A nanobody against a bacterial DUF5615 domain-containing protein

The starting design is a 125-residue nanobody that lays its CDR3 along a strand of the target, a bacterial DUF5615 domain-containing protein, while CDR1 and CDR2 rest on a neighbouring helix. Every structure and binding outcome described here is computed rather than measured.

Target sequence: MKLLADENIDKPIVARLRVDGHIVFYVAEIGPGLPDNKVIELSNKEEALLLTADKDFGELVFRQSLIMQGVILIRLAGLPSGYKAELVSKVIKEHI

Starting nanobody: QVQLVESGGGLVQAGGSLRLACIASGRNVTNMPMAWFRQAPGKEREFVAAIAPILRRTYYGESVKGRFTISRDNAKNTVYLQMNRLKPEDTAVYFCAAQSGKIFGVLFILDLNFWGQGTQVTVSS

A model of the two together, with the target as the first chain:
Amino acid sequence: MKLLADENIDKPIVARLRVDGHIVFYVAEIGPGLPDNKVIELSNKEEALLLTADKDFGELVFRQSLIMQGVILIRLAGLPSGYKAELVSKVIKEHI
Amino acid sequence: QVQLVESGGGLVQAGGSLRLACIASGRNVTNMPMAWFRQAPGKEREFVAAIAPILRRTYYGESVKGRFTISRDNAKNTVYLQMNRLKPEDTAVYFCAAQSGKIFGVLFILDLNFWGQGTQVTVSS
Repeated sequence: MKLLADENIDKPIVARLRVDGHIVFYVAEIGPGLPDNKVIELSNKEEALLLTADKDFGELVFRQSLIMQGVILIRLAGLPSGYKAELVSKVIKEHI
Repeated sequence: QVQLVESGGGLVQAGGSLRLACIASGRNVTNMPMAWFRQAPGKEREFVAAIAPILRRTYYGESVKGRFTISRDNAKNTVYLQMNRLKPEDTAVYFCAAQSGKIFGVLFILDLNFWGQGTQVTVSS
């Protein structure tokens, strides 16, 4: 599937999802500091699911239906990045 | 609801060992991701260990790597923490935590939603 990973997503999560065979657009690679409205625009253009750790942005996108494909909100602070990557991989596999 | 119950804490001399258990009960506990955290007095809660639910890959905090071993018994929905070569700095309340996903239409939320009450580990010199 296609995902757009927000700048606040750990690189190991992006790497794992690419190994899993997903197409992942990563904001940290595209242009650090990309404004939220451009993140939304790109996610819809590519028909990509938004992946973000920003609670307010993720909930806004959902409440206002700003991204057609939807959003995964990661609230796993304190866990190792490798373990977070395994949990994210599991959710996508179970719910795609 | 999910309930997490820790056990196996106590007082032990430095260099000794303890085995903690965390038993999960309730709905949808099969293969639930579970992890250990600890909190010493006056300090923030810190990550100790986790085990991946499917591949059983293990993860450890740097201060416990090589001394602690996490394992899982799926038949009992129980995660164990074997703590060897204990040091006074391992003294803390040890908590079990579990992750669940919440789905609201096209919103998926991954969070650490469930926490046990904790079990005290005290390591004397």

Numbering runs sequentially along each chain and follows no antibody scheme. Binder Val106, Phe108 and Leu110 form backbone hydrogen bonds with target Val71, Leu73 and Arg75. Binder Tyr59 lies against target Tyr83 and Glu86, and the framework residues Phe37 and Phe47 cover target Leu79. Edits are always in the binder, and each design is built on and compared with the reference, the best design so far.

1. The first design changes leucine 107 to glycine, in CDR3, where the leucine packs against target Phe62 and Val71. It ranks worse, and the model finds no reliable pose. Glycine removes hydrophobic contact and loosens the backbone, either of which could unsettle the strand pairing.

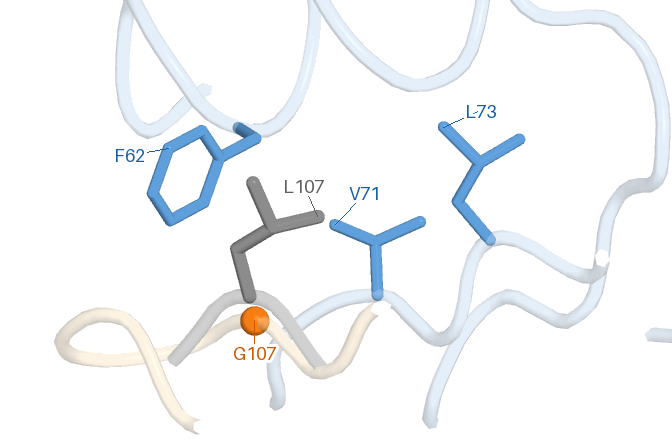
Leucine 107 to glycine beside target Phe62, Val71 and Leu73, with the old side chain gray, the new residue orange and target residues blue. Throughout, dashed lines are the polar contacts of just the one model drawn; the description keeps to bonds found in a majority of the models.

2. In CDR1, an edit of proline 33 to aspartate replaces a ring resting on target Leu87. By the model, this design is far less likely to bind. Its placement is uncertain, but a charge against leucine is probably costly.

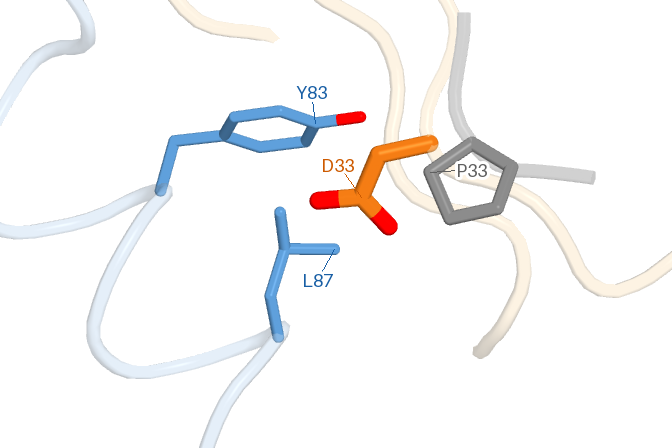
Proline 33 to aspartate, overlaid on the earlier pose, near target Tyr83 and Leu87.

3. The edit alanine 52 to glutamine alters a CDR2 residue that grazes target Tyr83 and Glu86. Predicted binding is weaker. No dependable pose emerges, and there may be too little room for the longer side chain.

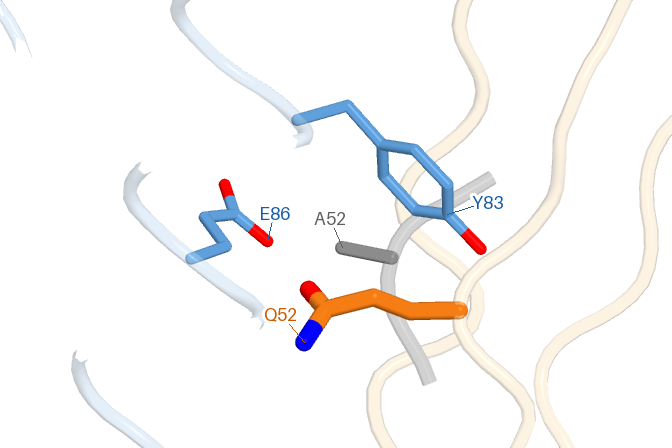
Alanine 52 to glutamine, with target Tyr83 and Glu86.

4. This design combines alanine 52 to glycine, arginine 57 to lysine and phenylalanine 104 to tryptophan. Besides the alanine's light contacts, Arg57 forms a salt bridge with target Glu86 near the like-charged target Arg16, and Phe104 packs on target Phe62. Predicted affinity is essentially unchanged, so the reference stays. All three new residues touch their partners only lightly, while binder Pro53 gains target Leu87. The salt bridge seems dispensable, although effects could be cancelling.

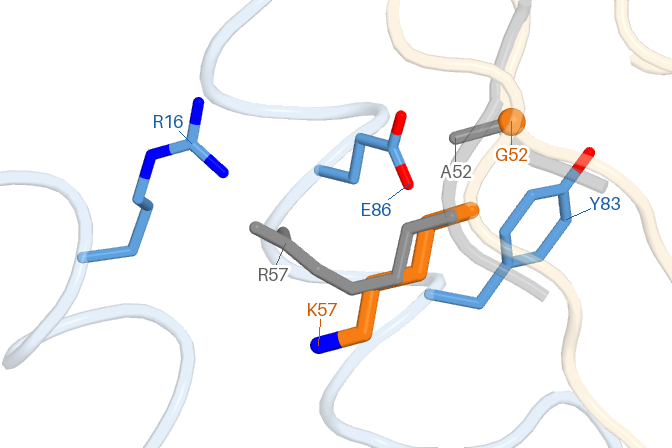
Alanine 52 to glycine and arginine 57 to lysine, with target Arg16, Tyr83 and Glu86.

5. Changing leucine 110 to glutamine affects a CDR3 residue that pairs with the target strand and nestles among target Leu76, Leu87, Val88 and Val91. Predicted affinity falls sharply, with no trustworthy pose. An amide would probably find few hydrogen-bond partners in this hydrophobic pocket.

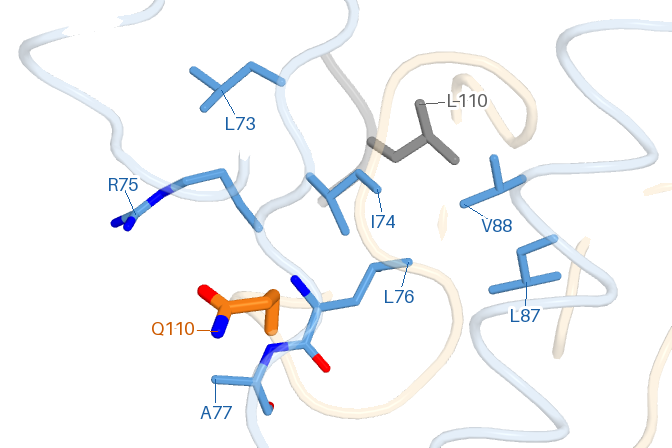
Leucine 110 to glutamine, overlaid on the earlier pose, among target Leu76, Leu87 and Val88.

6. Here the edits are tyrosine 59 to lysine, phenylalanine 104 to histidine and leucine 107 to phenylalanine. The tyrosine spans target Pro80, Gly82 and Tyr83 and hydrogen-bonds to Glu86; the other two meet target Phe62, with Leu107 also reaching Val71. The design ranks far worse and cannot be placed confidently. Losing the tyrosine's broad contact is a plausible cause, but the edits cannot be separated.

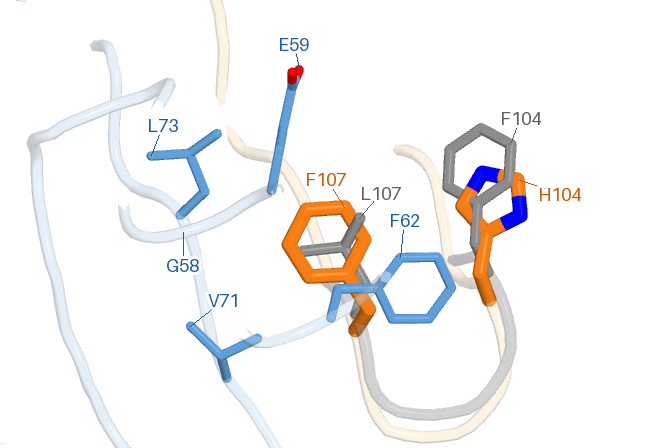
Leucine 107 to phenylalanine and phenylalanine 104 to histidine, near target Phe62, Val71 and Leu73.

7. Edits of proline 33 to histidine, isoleucine 109 to lysine and leucine 110 to tryptophan replace residues touching target Leu87, Leu73 and the hydrophobic pocket, respectively. The combination is predicted to weaken binding greatly. The pose is unresolved, and crowding or a charge beside target Leu73 might be responsible.

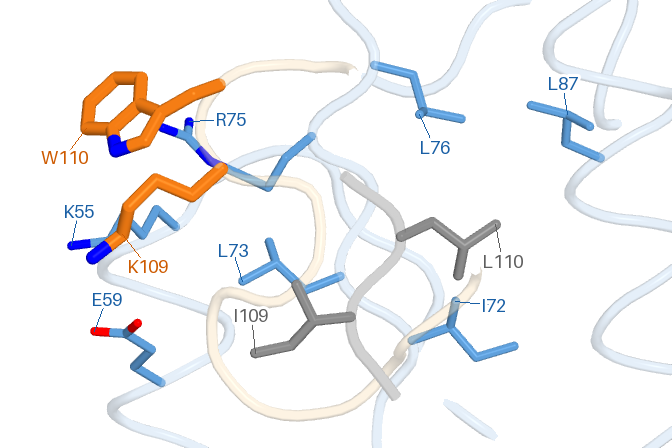
Leucine 110 to tryptophan and isoleucine 109 to lysine, overlaid on the earlier pose, near target Leu73, Leu76 and Leu87.

8. The edit glycine 101 to alanine falls at a CDR3 position with no consistent target contact. This design ranks far better and becomes the reference. The added methyl only brushes target Val91, which hardly explains so large a gain; alanine may also restrain the loop in a suitable shape.

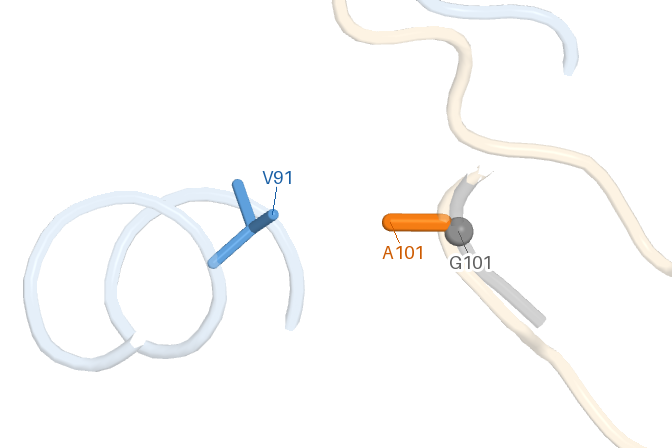
Glycine 101 to alanine, beside target Val91.

9. With aspartate 111 to asparagine, the edit concerns a CDR3 residue that, in the new reference, packs against target Arg75 and forms a salt bridge with it. Predicted affinity falls. Asparagine keeps the packing but loses the bridge, suggesting that the negative charge matters.

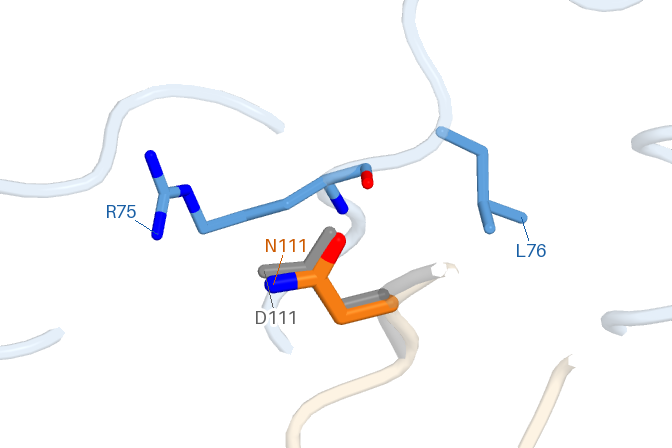
Aspartate 111 to asparagine, with target Arg75 and Leu76.

10. The edit alanine 101 to valine enlarges the side chain that brushes target Val91. Predicted binding is stronger, and this design takes over as the reference. Valine packs on target Val91 and His95, probably filling space that alanine leaves open, although binder Ile51 loses its backbone hydrogen bond to target Tyr83.

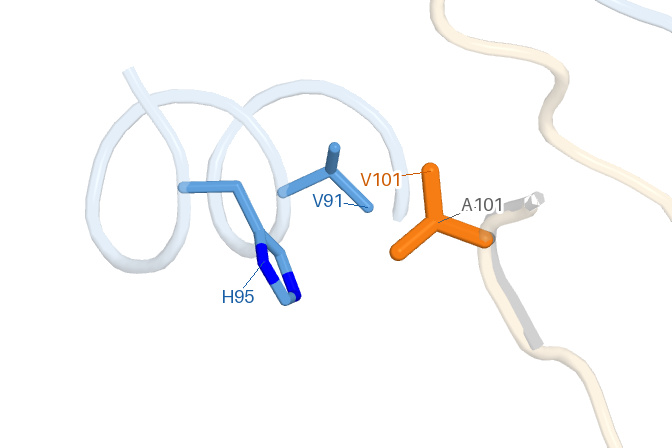
Alanine 101 to valine, with target Val91 and His95.

11. This design makes the edits leucine 55 to serine, valine 106 to arginine and phenylalanine 108 to isoleucine. Leu55, in CDR2, has no stable contact. The other two pair with the strand, Val106 also touching target Phe62 and Gly70, and Phe108 touching target Ile72, His95 and Ile96. The model rates it more likely to bind, and all three edits enter the reference. Ser55 hydrogen-bonds to target Glu86, and strand pairing persists, though Arg106 gives up the valine's packing and Ile108 loses target His95. Binder Phe37 and Ala52 gain packing on target Gly78 and Tyr83, respectively. The new hydrogen bond may help, but no edit can be credited alone.

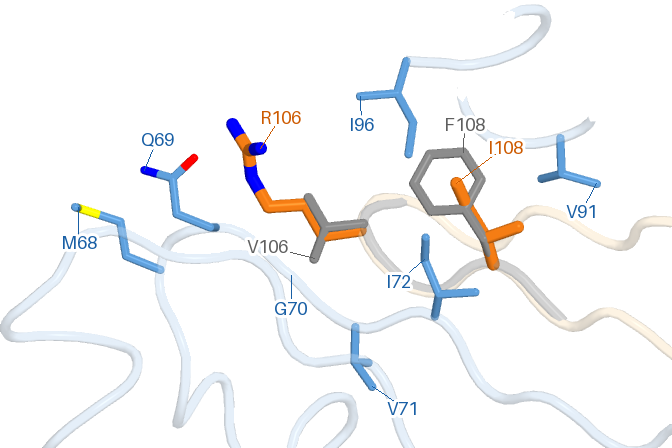
Phenylalanine 108 to isoleucine and valine 106 to arginine, near target Gly70, Val71, Ile72 and Ile96.

12. An edit of leucine 110 to tyrosine returns to the pocket, where the leucine now contacts target Leu76, Val88 and Val91. Predicted binding is much weaker. Tyrosine keeps the strand pairing and reaches target Ile74 and Leu87, but loses Val88. Binder Leu112 trades its packing on target Leu79 for a backbone bond to Arg75, and binder Met34 loses its backbone bond to target Tyr83. Taken with the glutamine result, this suggests a pocket suited to a moderately sized, nonpolar side chain.

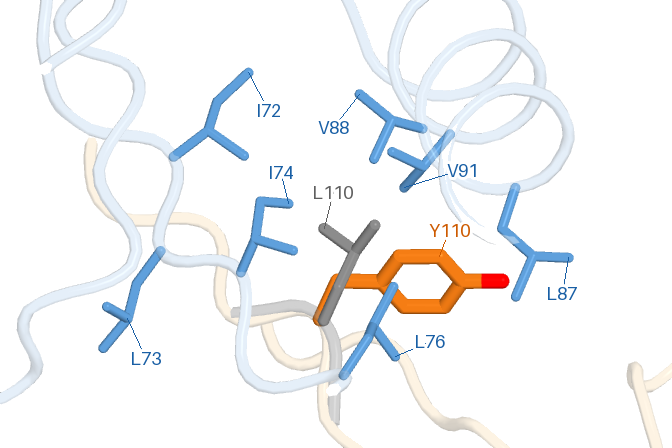
Leucine 110 to tyrosine, among target Ile74, Leu76, Leu87, Val88 and Val91.

13. In CDR2, proline 53 to phenylalanine replaces a residue lying against target Lys90. The design ranks about level with the reference, which is retained. Phenylalanine keeps that contact, and binder Asn31 gains a backbone hydrogen bond to the same lysine. This may offset contacts lost at target Gly78 and Tyr83.

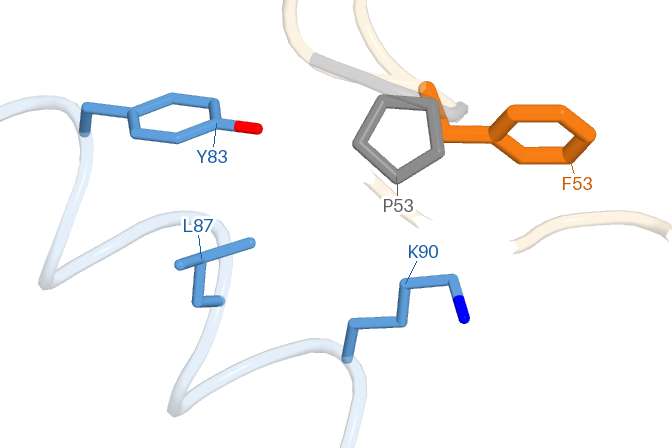
Proline 53 to phenylalanine, with target Tyr83, Leu87 and Lys90.

14. The edits proline 33 to leucine, proline 53 to histidine and leucine 112 to phenylalanine involve residues packed on target Leu87, Lys90 and Leu79, respectively. Predicted affinity drops steeply. Leu33 adds contact with target Tyr83 and Phe112 keeps its partner, but His53 has no steady contact, and binder Met34, Phe37 and Ala52 each lose one. The larger side chains may jointly displace the helix-facing surface.

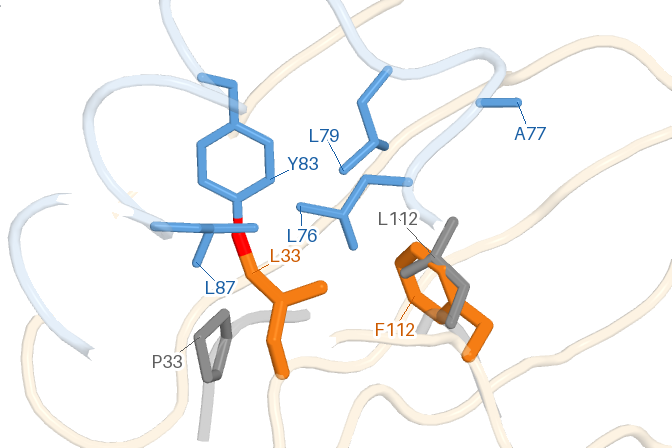
Leucine 112 to phenylalanine and proline 33 to leucine, near target Leu79, Tyr83 and Leu87.

15. The edit isoleucine 103 to threonine alters a CDR3 residue resting on target His95. Predicted binding holds about steady, and the edit is not kept. Threonine makes only faint contact, so this packing probably contributes little.

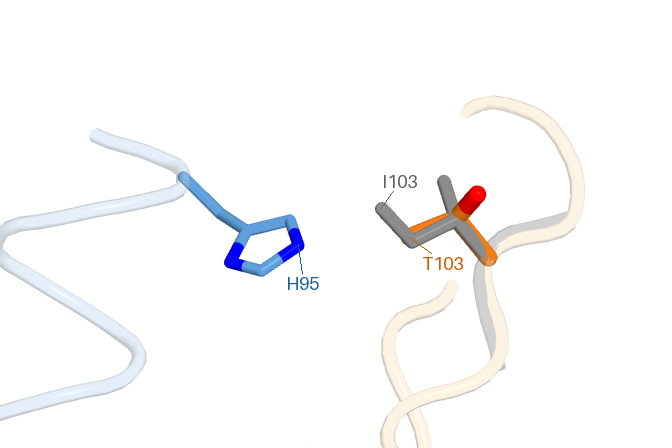
Isoleucine 103 to threonine, beside target His95.

16. This design carries isoleucine 51 to leucine, arginine 106 to phenylalanine and isoleucine 109 to asparagine. In the current reference, Ile51 and Arg106 make backbone hydrogen bonds to target Tyr83 and Val71, respectively, and Ile109 packs on target Leu73. It is far less likely to bind, by the model. Phe106 keeps its bond, but Leu51 and Asn109 scarcely reach their partners, and binder Met34 loses its bond to target Tyr83. Loosening at both helix and strand may explain the loss.

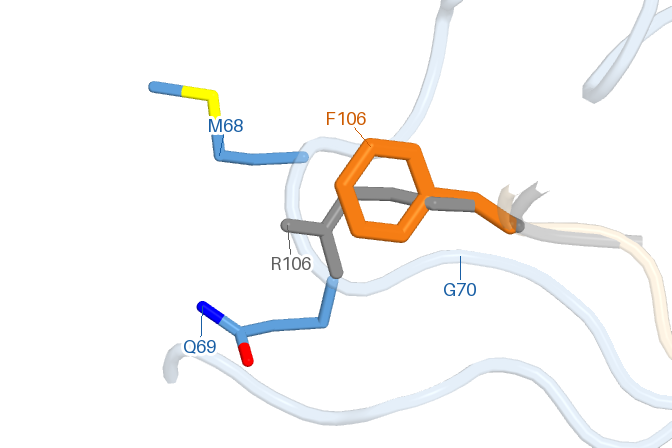
Arginine 106 to phenylalanine, with target Met68, Gln69 and Gly70.

17. In CDR3, valine 101 to tyrosine, isoleucine 103 to tryptophan and aspartate 111 to asparagine are combined. Val101 now lightly touches target Val91 and His95, Ile103 packs on that histidine, and Asp111 bridges to target Arg75. The design ranks far worse. Both aromatics pack on target His95, and Tyr101 also hydrogen-bonds to it and packs on Val91, yet the salt bridge and contacts at target Gly78 and Tyr83 disappear. The asparagine, unfavorable alone in design 9, probably accounts for part of the loss, and added bulk may contribute.

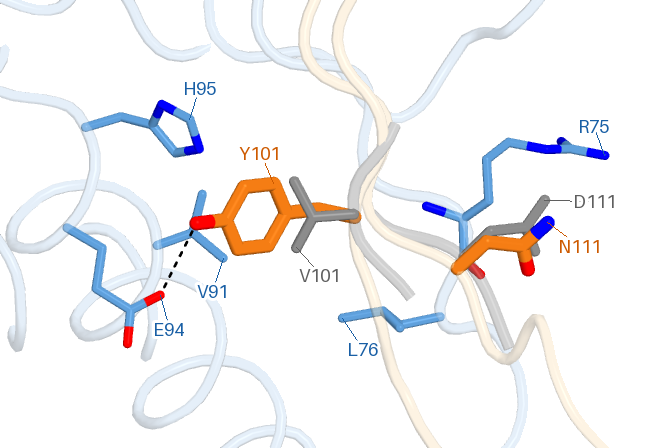
Valine 101 to tyrosine and aspartate 111 to asparagine, with target Arg75, Val91 and His95.

The best overall is design 11, which carries Ser55, Val101, Arg106 and Ile108. It ranks far better than the start and has a confidently predicted interface.

Final nanobody: QVQLVESGGGLVQAGGSLRLACIASGRNVTNMPMAWFRQAPGKEREFVAAIAPISRRTYYGESVKGRFTISRDNAKNTVYLQMNRLKPEDTAVYFCAAQSVKIFGRLIILDLNFWGQGTQVTVSS

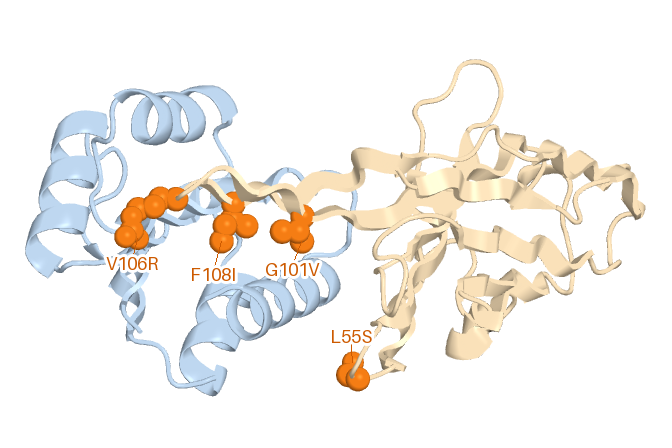
The final complex, with the target pale blue, the binder pale orange and side chains differing from the start as orange spheres.

The predictions favor a binder whose residues 106 to 110 pair with the target strand from Val71 to Arg75. They favor leucine at binder position 110 for the hydrophobic pocket, leucine at 107 against target Phe62, aspartate at 111 facing target Arg75, and a compact nonpolar residue, best of all valine, at 101 near target Val91. Less certainly, they support binder Ile109 on target Leu73, and binder Tyr59 and Ser55 around target Glu86. Along the helix, binder Pro33 and a small residue at 52 appear to suit the fit, while positions 53 and 103 tolerate some change. The changes to avoid are polar or aromatic side chains at 110, glycine at 101 or 107, aspartate at 33, a long side chain at 52 and loss of the charge at 111.